Mutations in a minibinder directed at a cyanobacterial DUF4189 protein

The starting design is a helical minibinder of 89 residues, modelled with its first helix lying across the strands and a neighbouring helix of its target, a DUF4189 domain-containing protein from Cyanobacteriota. Binding has not been measured, and all structures and outcomes here are computed predictions.

Target sequence: MFLSRFLTHWTSHFIFLGIFPLLSSGPVLAQNYFGAISYSPKTGTYGYSYDYSNQQAAINIAQNQCNQRSNGTGDCESLVWFSNACGSLAVASNGSYGSGWGENPDLAEYYAIDTCSDYGGYDCAVLETVCTSGTSF

Starting binder sequence: DAEERERREKIENLAKSLTANADGEVDEERADRLLRIRAEIVGISEDRADELVERAIEAVREYLASDDPEADFERFVDRLVELFDELAQ

Structure prediction before any mutation:
């Protein structure tokens, strides 16, 4: 008995006017994936990050990981950041090191070795290579 | 050509290294070191390297202050390429 009066009143005009469209979602933003590498020359330990939503977040995570793993020597250096790409760290027996980035792991490693060699390394070898999502290879 | 592309890629690698700072500020001592090594490799004299370092650090500082770093990064790399080209004459 009471239900029929509410249904008639409720359905009259609210739903049928198409006023309800229509909050379209905002513009679709492309999502970038960020990574970074930090290195402690005194300890030979390193930190890295990948798939963070922004550059500074990726850098801070890699640095924090390096600081934790080096037990607070205070010499962790932020070496490189990259987005939708790969980063690499190379080291040499004389203590020289370098970083690089590339759109695939082979390029990142090439530039890391090249940088390590430019800084005086003769036997530069890759220590770590990290790629984000959104990297094609 | 492949040699010119590789040269730009080396400067782009340097740009990524110069802007990798946990404080969000330029590390001027590290920037000075990295810039002078690259300058020596490409044959920029020590006097011109002083100018390169000053102008490149200013470019790094402007990039780090950007509201849209992804949109501005390519322009920053272009500026570094132009600086190296100008001072390596």

On binder helix 1, Glu6, Glu9 and Lys10 meet the target helix bearing Tyr110, Tyr111 and Asp114, while Asn13, Lys16, Ser17 and Thr19 reach the strands around target Leu79, Trp81 and Trp101. The following loop lies beside target Gln56, Ser78 and Val80. Helix 2 faces target Glu77, Asp118 and Tyr119, helix 3 reaches target Gln55, and helix 4 touches target Asn32 and Trp81. All mutations are in the binder, and each design is compared with the baseline, the best design so far.

N21T/E70W is a predicted improvement. Loop residue 21 keeps its backbone hydrogen bond to target Gln56. On helix 4, Glu70 hydrogen-bonds to target Asn32, whereas Trp70 rests against target Asn32, Phe34 and Ser83. The broad indole ring plausibly buries more surface, although neither mutation is tested alone. Both enter the baseline.

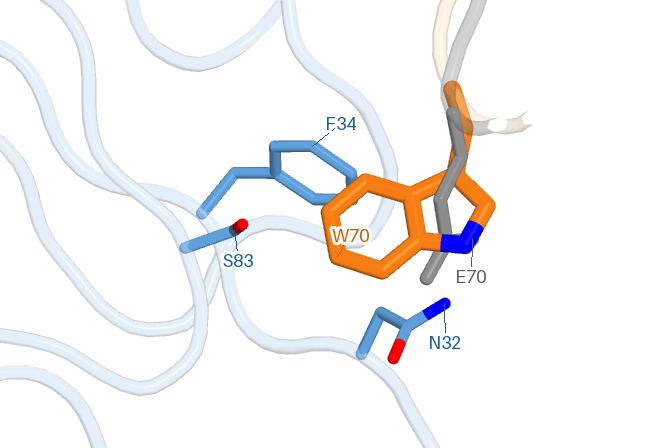
E70W beside target Asn32, Phe34 and Ser83, with the old side chain in gray, the new one in orange and target residues in blue. Throughout, dashed lines are the polar contacts of just the one model drawn; the text follows the consensus of the predictions, so the two can differ.

Grafting N13M onto the baseline greatly loosens its predicted grip. On helix 1, Asn13 hydrogen-bonds to the backbone of target Trp101. Methionine packs against target Gly100, Trp101 and Tyr111 but lacks that bond, and binder Glu6 and Lys10 lose contact with target Tyr110 and Tyr111, respectively. Extra packing appears to be a poor exchange for an amide that satisfies the target backbone.

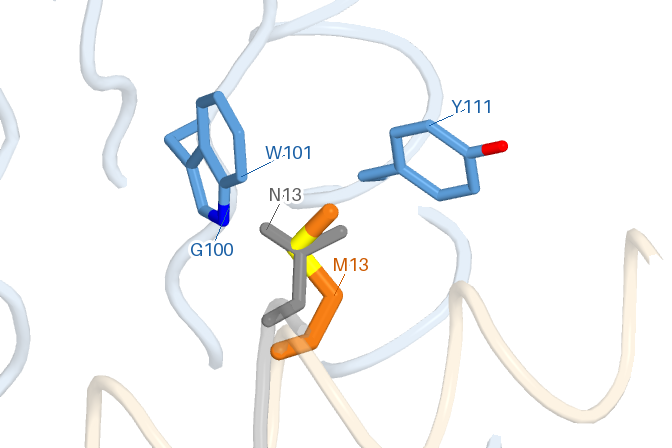
N13M with target Gly100, Trp101 and Tyr111.

With G24H, the binder is predicted to hold the target far less well. This loop position only grazes target Gln56 as either residue, so the contacts do not explain the loss. The loop may need a backbone conformation that glycine adopts more easily.

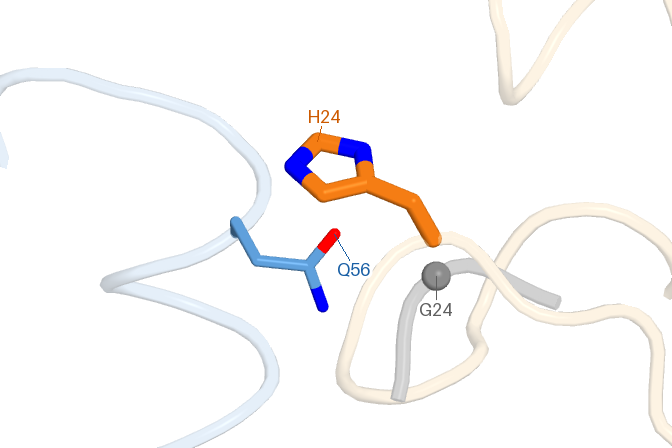
G24H near target Gln56.

For T19S/F73L, the computed verdict is an impaired binder. Ser19 on helix 1 retains the hydrogen bond to target Trp81, and Leu73 on helix 4 still leans on that residue. Both side chains are smaller and may enclose the tryptophan less fully, but their effects cannot be separated.

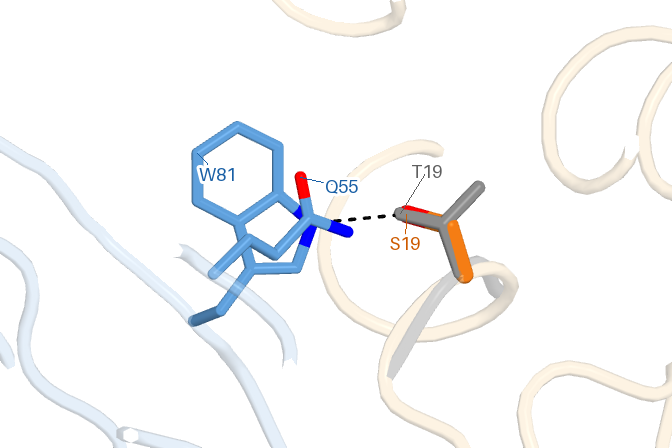
T19S with target Gln55 and Trp81.

Under N13S/L34I, predicted affinity goes down. Ser13 scarcely reaches the target and loses the bond to its Trp101 backbone. On helix 2, Ile34 packs against target Tyr119 as leucine does, while binder Arg30 trades its hydrogen bond to the backbone of target Leu79 for packing. Serine may be too short to stand in for asparagine, though either mutation could contribute.

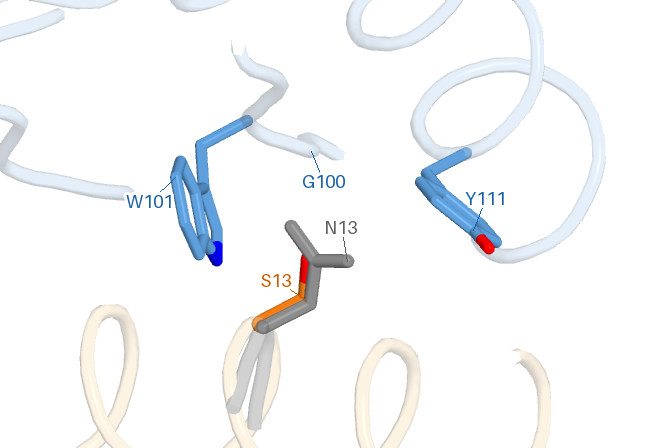
N13S with target Gly100, Trp101 and Tyr111.

Carrying A22L/R30H, the binder is severely impaired in predicted binding and cannot be placed reliably on the target. In the baseline, the backbone of loop residue Ala22 bonds to target Gln56, and Arg30 on helix 2 forms a salt bridge with target Glu77 and hydrogen bonds to the backbone of target Ser78 and Leu79. Histidine lacks arginine's reach and dependable charge, and leucine may crowd the loop, but both explanations are conjecture.

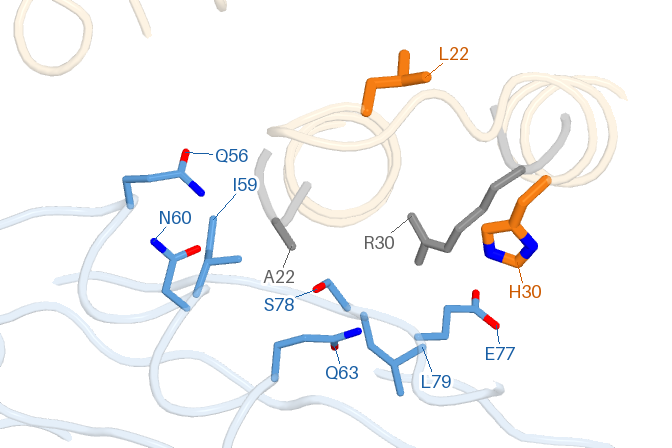
R30H and A22L laid onto the earlier design's pose, with target Gln56, Ile59, Gln63, Glu77, Ser78 and Leu79.

K16H yields an improvement in predicted binding. On helix 1, Lys16 simply packs against target Trp81 and Trp101. Histidine keeps that packing and adds hydrogen bonds to Trp101 and the Trp81 backbone. Its compact ring, with nitrogens able to donate and accept hydrogen bonds, seems well matched to a site that offers both aromatic surface and polar partners. K16H joins the baseline.

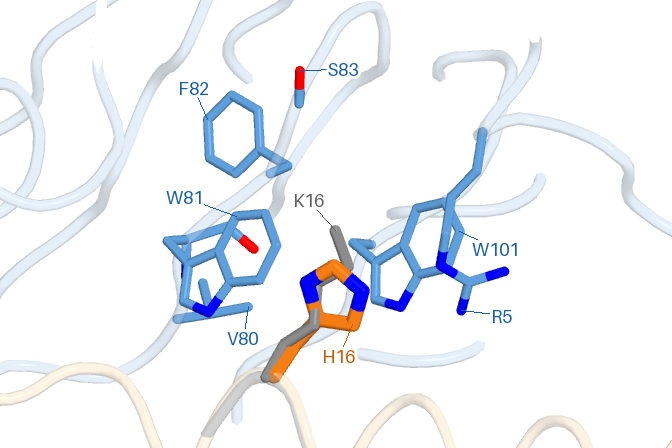
K16H among target Val80, Trp81, Phe82, Ser83 and Trp101.

Adding A20L/I37V to the baseline sharply weakens its modelled grip, and no dependable bound arrangement emerges. In the baseline, loop residue Ala20 sits against target Ser78 and Val80, and Ile37 on helix 2 against target Tyr119. Leucine may be too large for the space beside the strand, while valine could reduce coverage of the tyrosine.

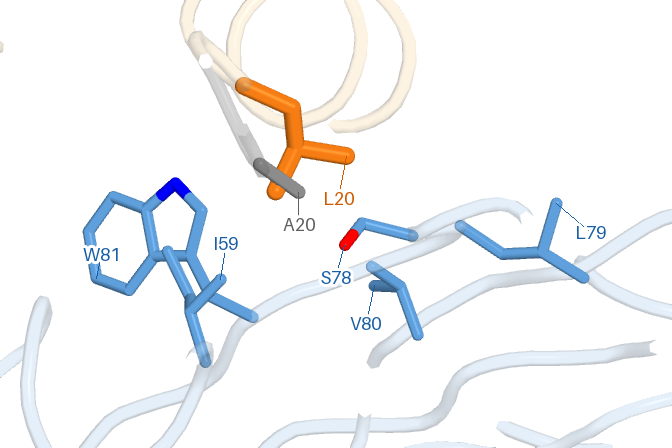
A20L with target Ile59, Ser78, Leu79, Val80 and Trp81.

With A20K/A22N, the binder is expected to grip far worse, and its position on the target becomes uncertain. Both loop alanines lie close to the target in the baseline, Ala20 at its Ser78 and Val80 and Ala22 at its Gln56 and Gln63. Larger polar groups would need room there and compensation for the water they shed, which may be especially costly for lysine.

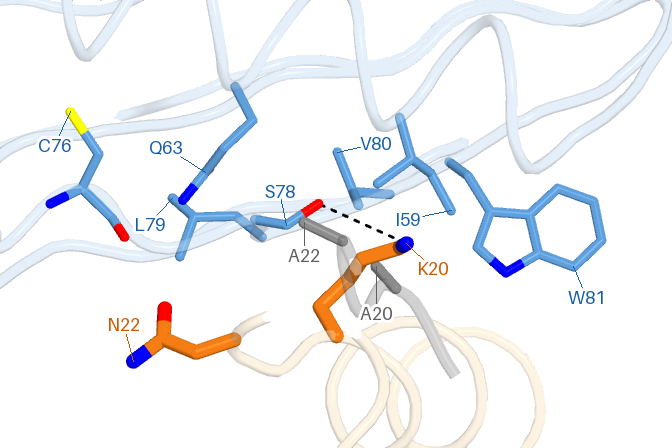
A20K and A22N with target Ile59, Gln63, Ser78 and Val80.

The E9M/L34F design is computed to be a weaker binder. Met9 on helix 1 preserves packing against target Tyr111 but gives up glutamate's hydrogen bond to it. Binder Glu6 picks up a bond to that tyrosine and stops packing against target Tyr110. Binder Phe34, like leucine, contacts target Tyr119. The altered polar contacts or the bulkier ring could account for the loss.

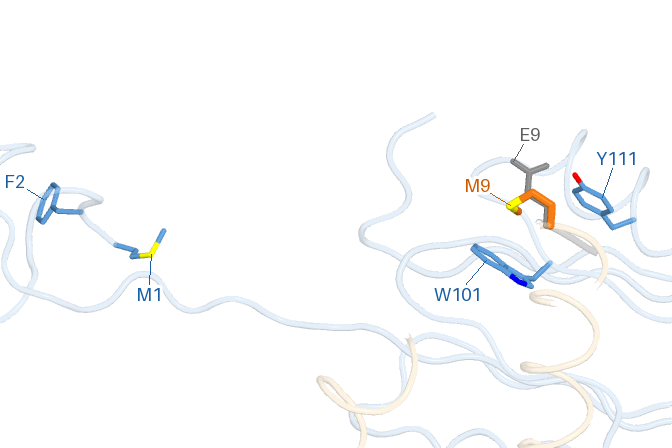
E9M with target Met1, Phe2, Trp101 and Tyr111.

Under A22P/L34Q, predicted affinity rises. Pro22 gives up alanine's backbone bond to target Gln56 and extends its packing from target Gln63 to Ile59 and Ser78, while Gln34 stays against target Tyr119. The backbones of binder His16 and Ala20 gain hydrogen bonds to target Trp81 and Ser78, respectively, although binder Arg30 loses its salt bridge to target Glu77 and its bond to target Leu79. Proline may hold the loop in a shape that fits the strand, but the gain belongs to the pair, and both are carried forward.

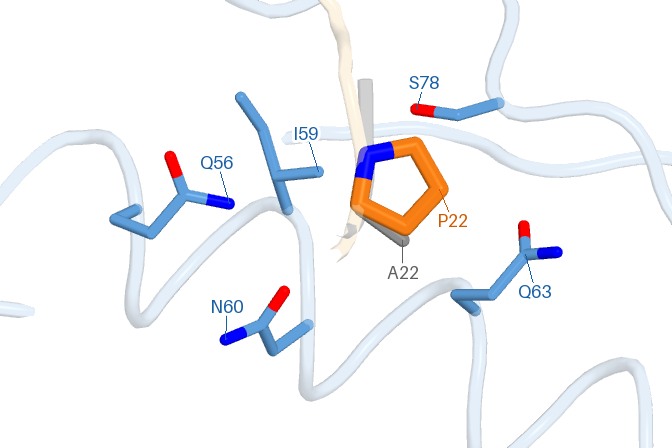
A22P with target Gln56, Ile59, Asn60, Gln63 and Ser78.

Carrying A20Q/W70L, the binder falls far below the baseline in predicted binding. Gln20 loses alanine's backbone bond to target Ser78, yet packs more widely and hydrogen-bonds to the backbone of target Ile37, Val80 and Trp81. Leu70 keeps only target Phe34 among the tryptophan's partners, and binder Tyr63 loses its bond to target Gln55. The new glutamine contacts may come at the price of strain, compounded by reduced coverage from helix 4.

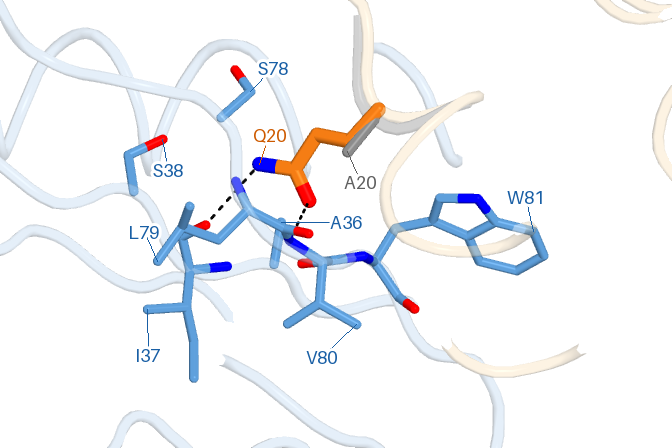
A20Q with target Ile37, Ser78, Leu79, Val80 and Trp81.

H16K/R38F is a predicted setback. Restoring Lys16 retains packing against target Trp81 and Trp101 but removes the hydrogen bonds to them. On helix 2, Phe38 makes no lasting target contact in place of arginine's salt bridge to target Asp118, which binder Lys10 now engages. The earlier gain from K16H alone suggests that losing histidine explains at least part of the decline.

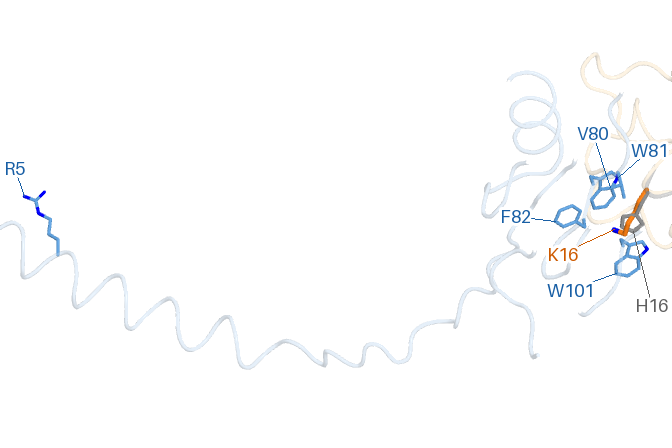
H16K with target Val80, Trp81, Phe82 and Trp101.

Introducing K10E/A20I into the baseline greatly loosens its predicted hold and leaves the binding mode unresolved. In the baseline, Lys10 on helix 1 lies against target Tyr111 and pairs with target Asp114, so glutamate would put like charges together. Isoleucine would add branched bulk where binder Ala20 meets target Ser78 and Val80. Either change could be responsible.

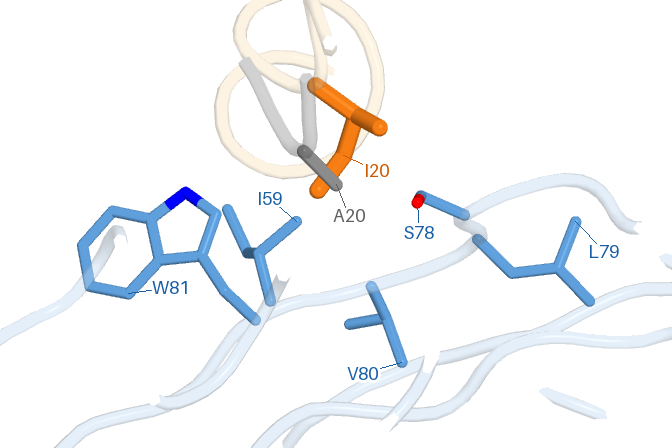
A20I with target Ile59, Ser78, Leu79, Val80 and Trp81.

With E6Q/R38D, the modelled grip is about the same. Gln6 on helix 1 keeps the hydrogen bond to target Tyr110, loses the packing against it and removes a negative charge near target Asp114. Asp38 replaces the salt bridge to target Asp118 with a like-charge approach, while binder Lys10 gains a bridge to that residue. These effects may cancel, or both positions may be tolerant. Neither mutation is retained.

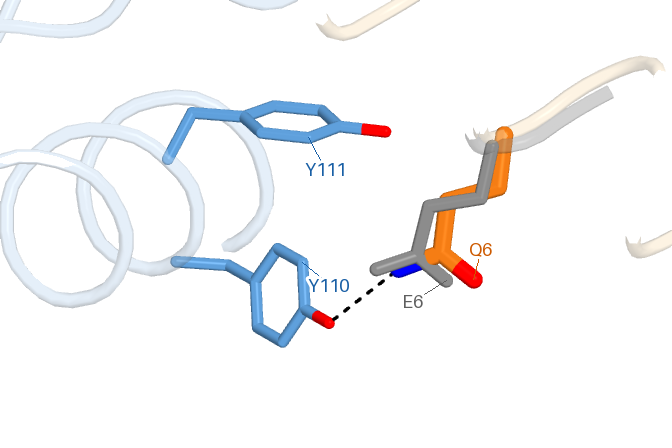
E6Q with target Tyr110 and Tyr111.

Under E12A/S17V, computed affinity drops steeply. Both positions lie on helix 1. Ala12 largely loses glutamate's packing against target Trp101, and Val17 cannot reproduce serine's hydrogen bond to the backbone of target Leu79. Binder Arg30 also stops packing against target Glu77, and new polar contacts from helix 2 to target Asp114 and Tyr119 do not compensate. An unsatisfied backbone group is a plausible cost, though S17V is not tested alone.

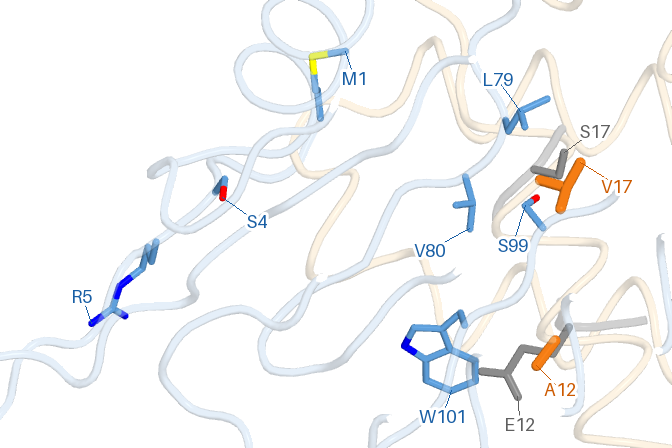
S17V and E12A with target Leu79, Val80, Ser99 and Trp101.

Carrying N13K, the binder is predicted to bind much more weakly. Lysine lies against target Trp101 and Tyr111 without asparagine's bond to the Trp101 backbone, and binder Glu6 loses its contacts with target Tyr110. As with methionine, a longer side chain seems to sacrifice a precise hydrogen bond and disturb the seating of helix 1.

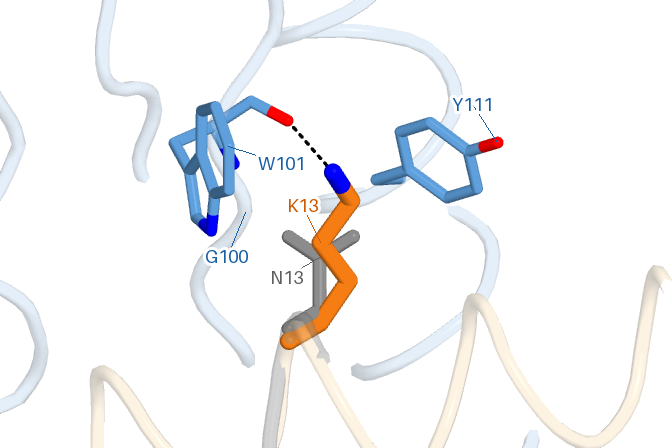
N13K with target Gly100, Trp101 and Tyr111.

For N13Q/F73L, the predicted verdict is a greatly impaired binder, which sits differently on the target. Gln13 bonds to the backbone of target Ser83, uses its own backbone to bond to target Trp101, and packs against target Trp81, Phe82 and Trp101. Leu73 has no steady contact to replace phenylalanine's with target Trp81. Keeping the amide may be insufficient when the side chain is longer, although F73L also appears in an earlier weakened design and could share responsibility.

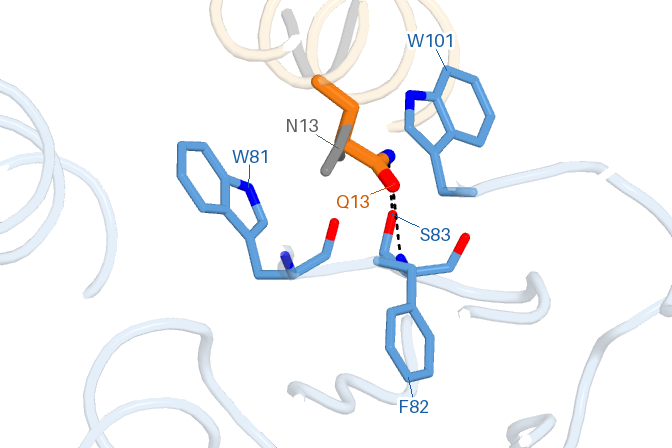
N13Q with the old binder laid onto the new pose, beside target Trp81, Phe82, Ser83 and Trp101.

The best design overall carries K16H/N21T/A22P/L34Q/E70W. It is predicted to bind far better than the starting design, and its interface is modelled with confidence.

Final binder sequence: DAEERERREKIENLAHSLTATPDGEVDEERADRQLRIRAEIVGISEDRADELVERAIEAVREYLASDDPWADFERFVDRLVELFDELAQ

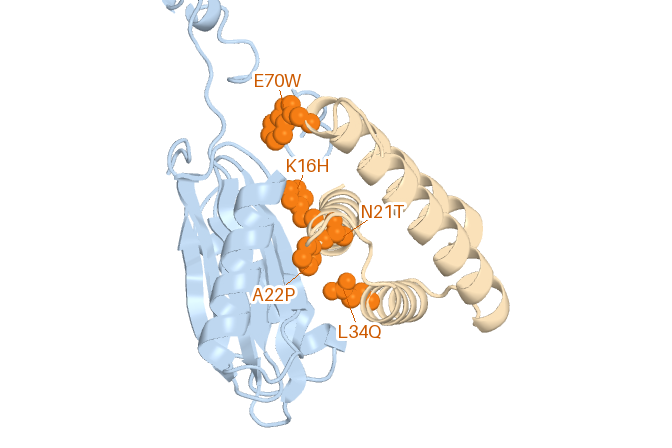
The final complex, with the target in pale blue, the binder in pale orange and side chains that differ from the start as orange spheres.

The predictions favor a binder that satisfies the backbone of the target's strands while covering its aromatic residues. On binder helix 1, this means compact polar side chains: Asn13 at the backbone of target Trp101, His16 against target Trp81 and Trp101, and probably Ser17 at the backbone of target Leu79. Single mutations support Asn13 and His16, as well as Gly24 in the loop. Evidence from paired mutations favors a small Ala20 and a rigid Pro22 in that loop, aromatic Trp70 and Phe73 on helix 4, and keeping binder Glu9, Lys10 and Thr19 opposite target Tyr111, Asp114 and Trp81. Binder Glu12 and Arg30 also seem worth retaining, while Thr21 and Gln34 accompany gains without a demonstrated benefit of their own.

The predictions disfavor enlarging binder Ala20, since every such design fares far worse, albeit always with a second mutation. They also disfavor longer side chains at position 13 and, more generally, giving up side-chain hydrogen bonds from helix 1 to the target's strands, even where the replacement touches more of the target.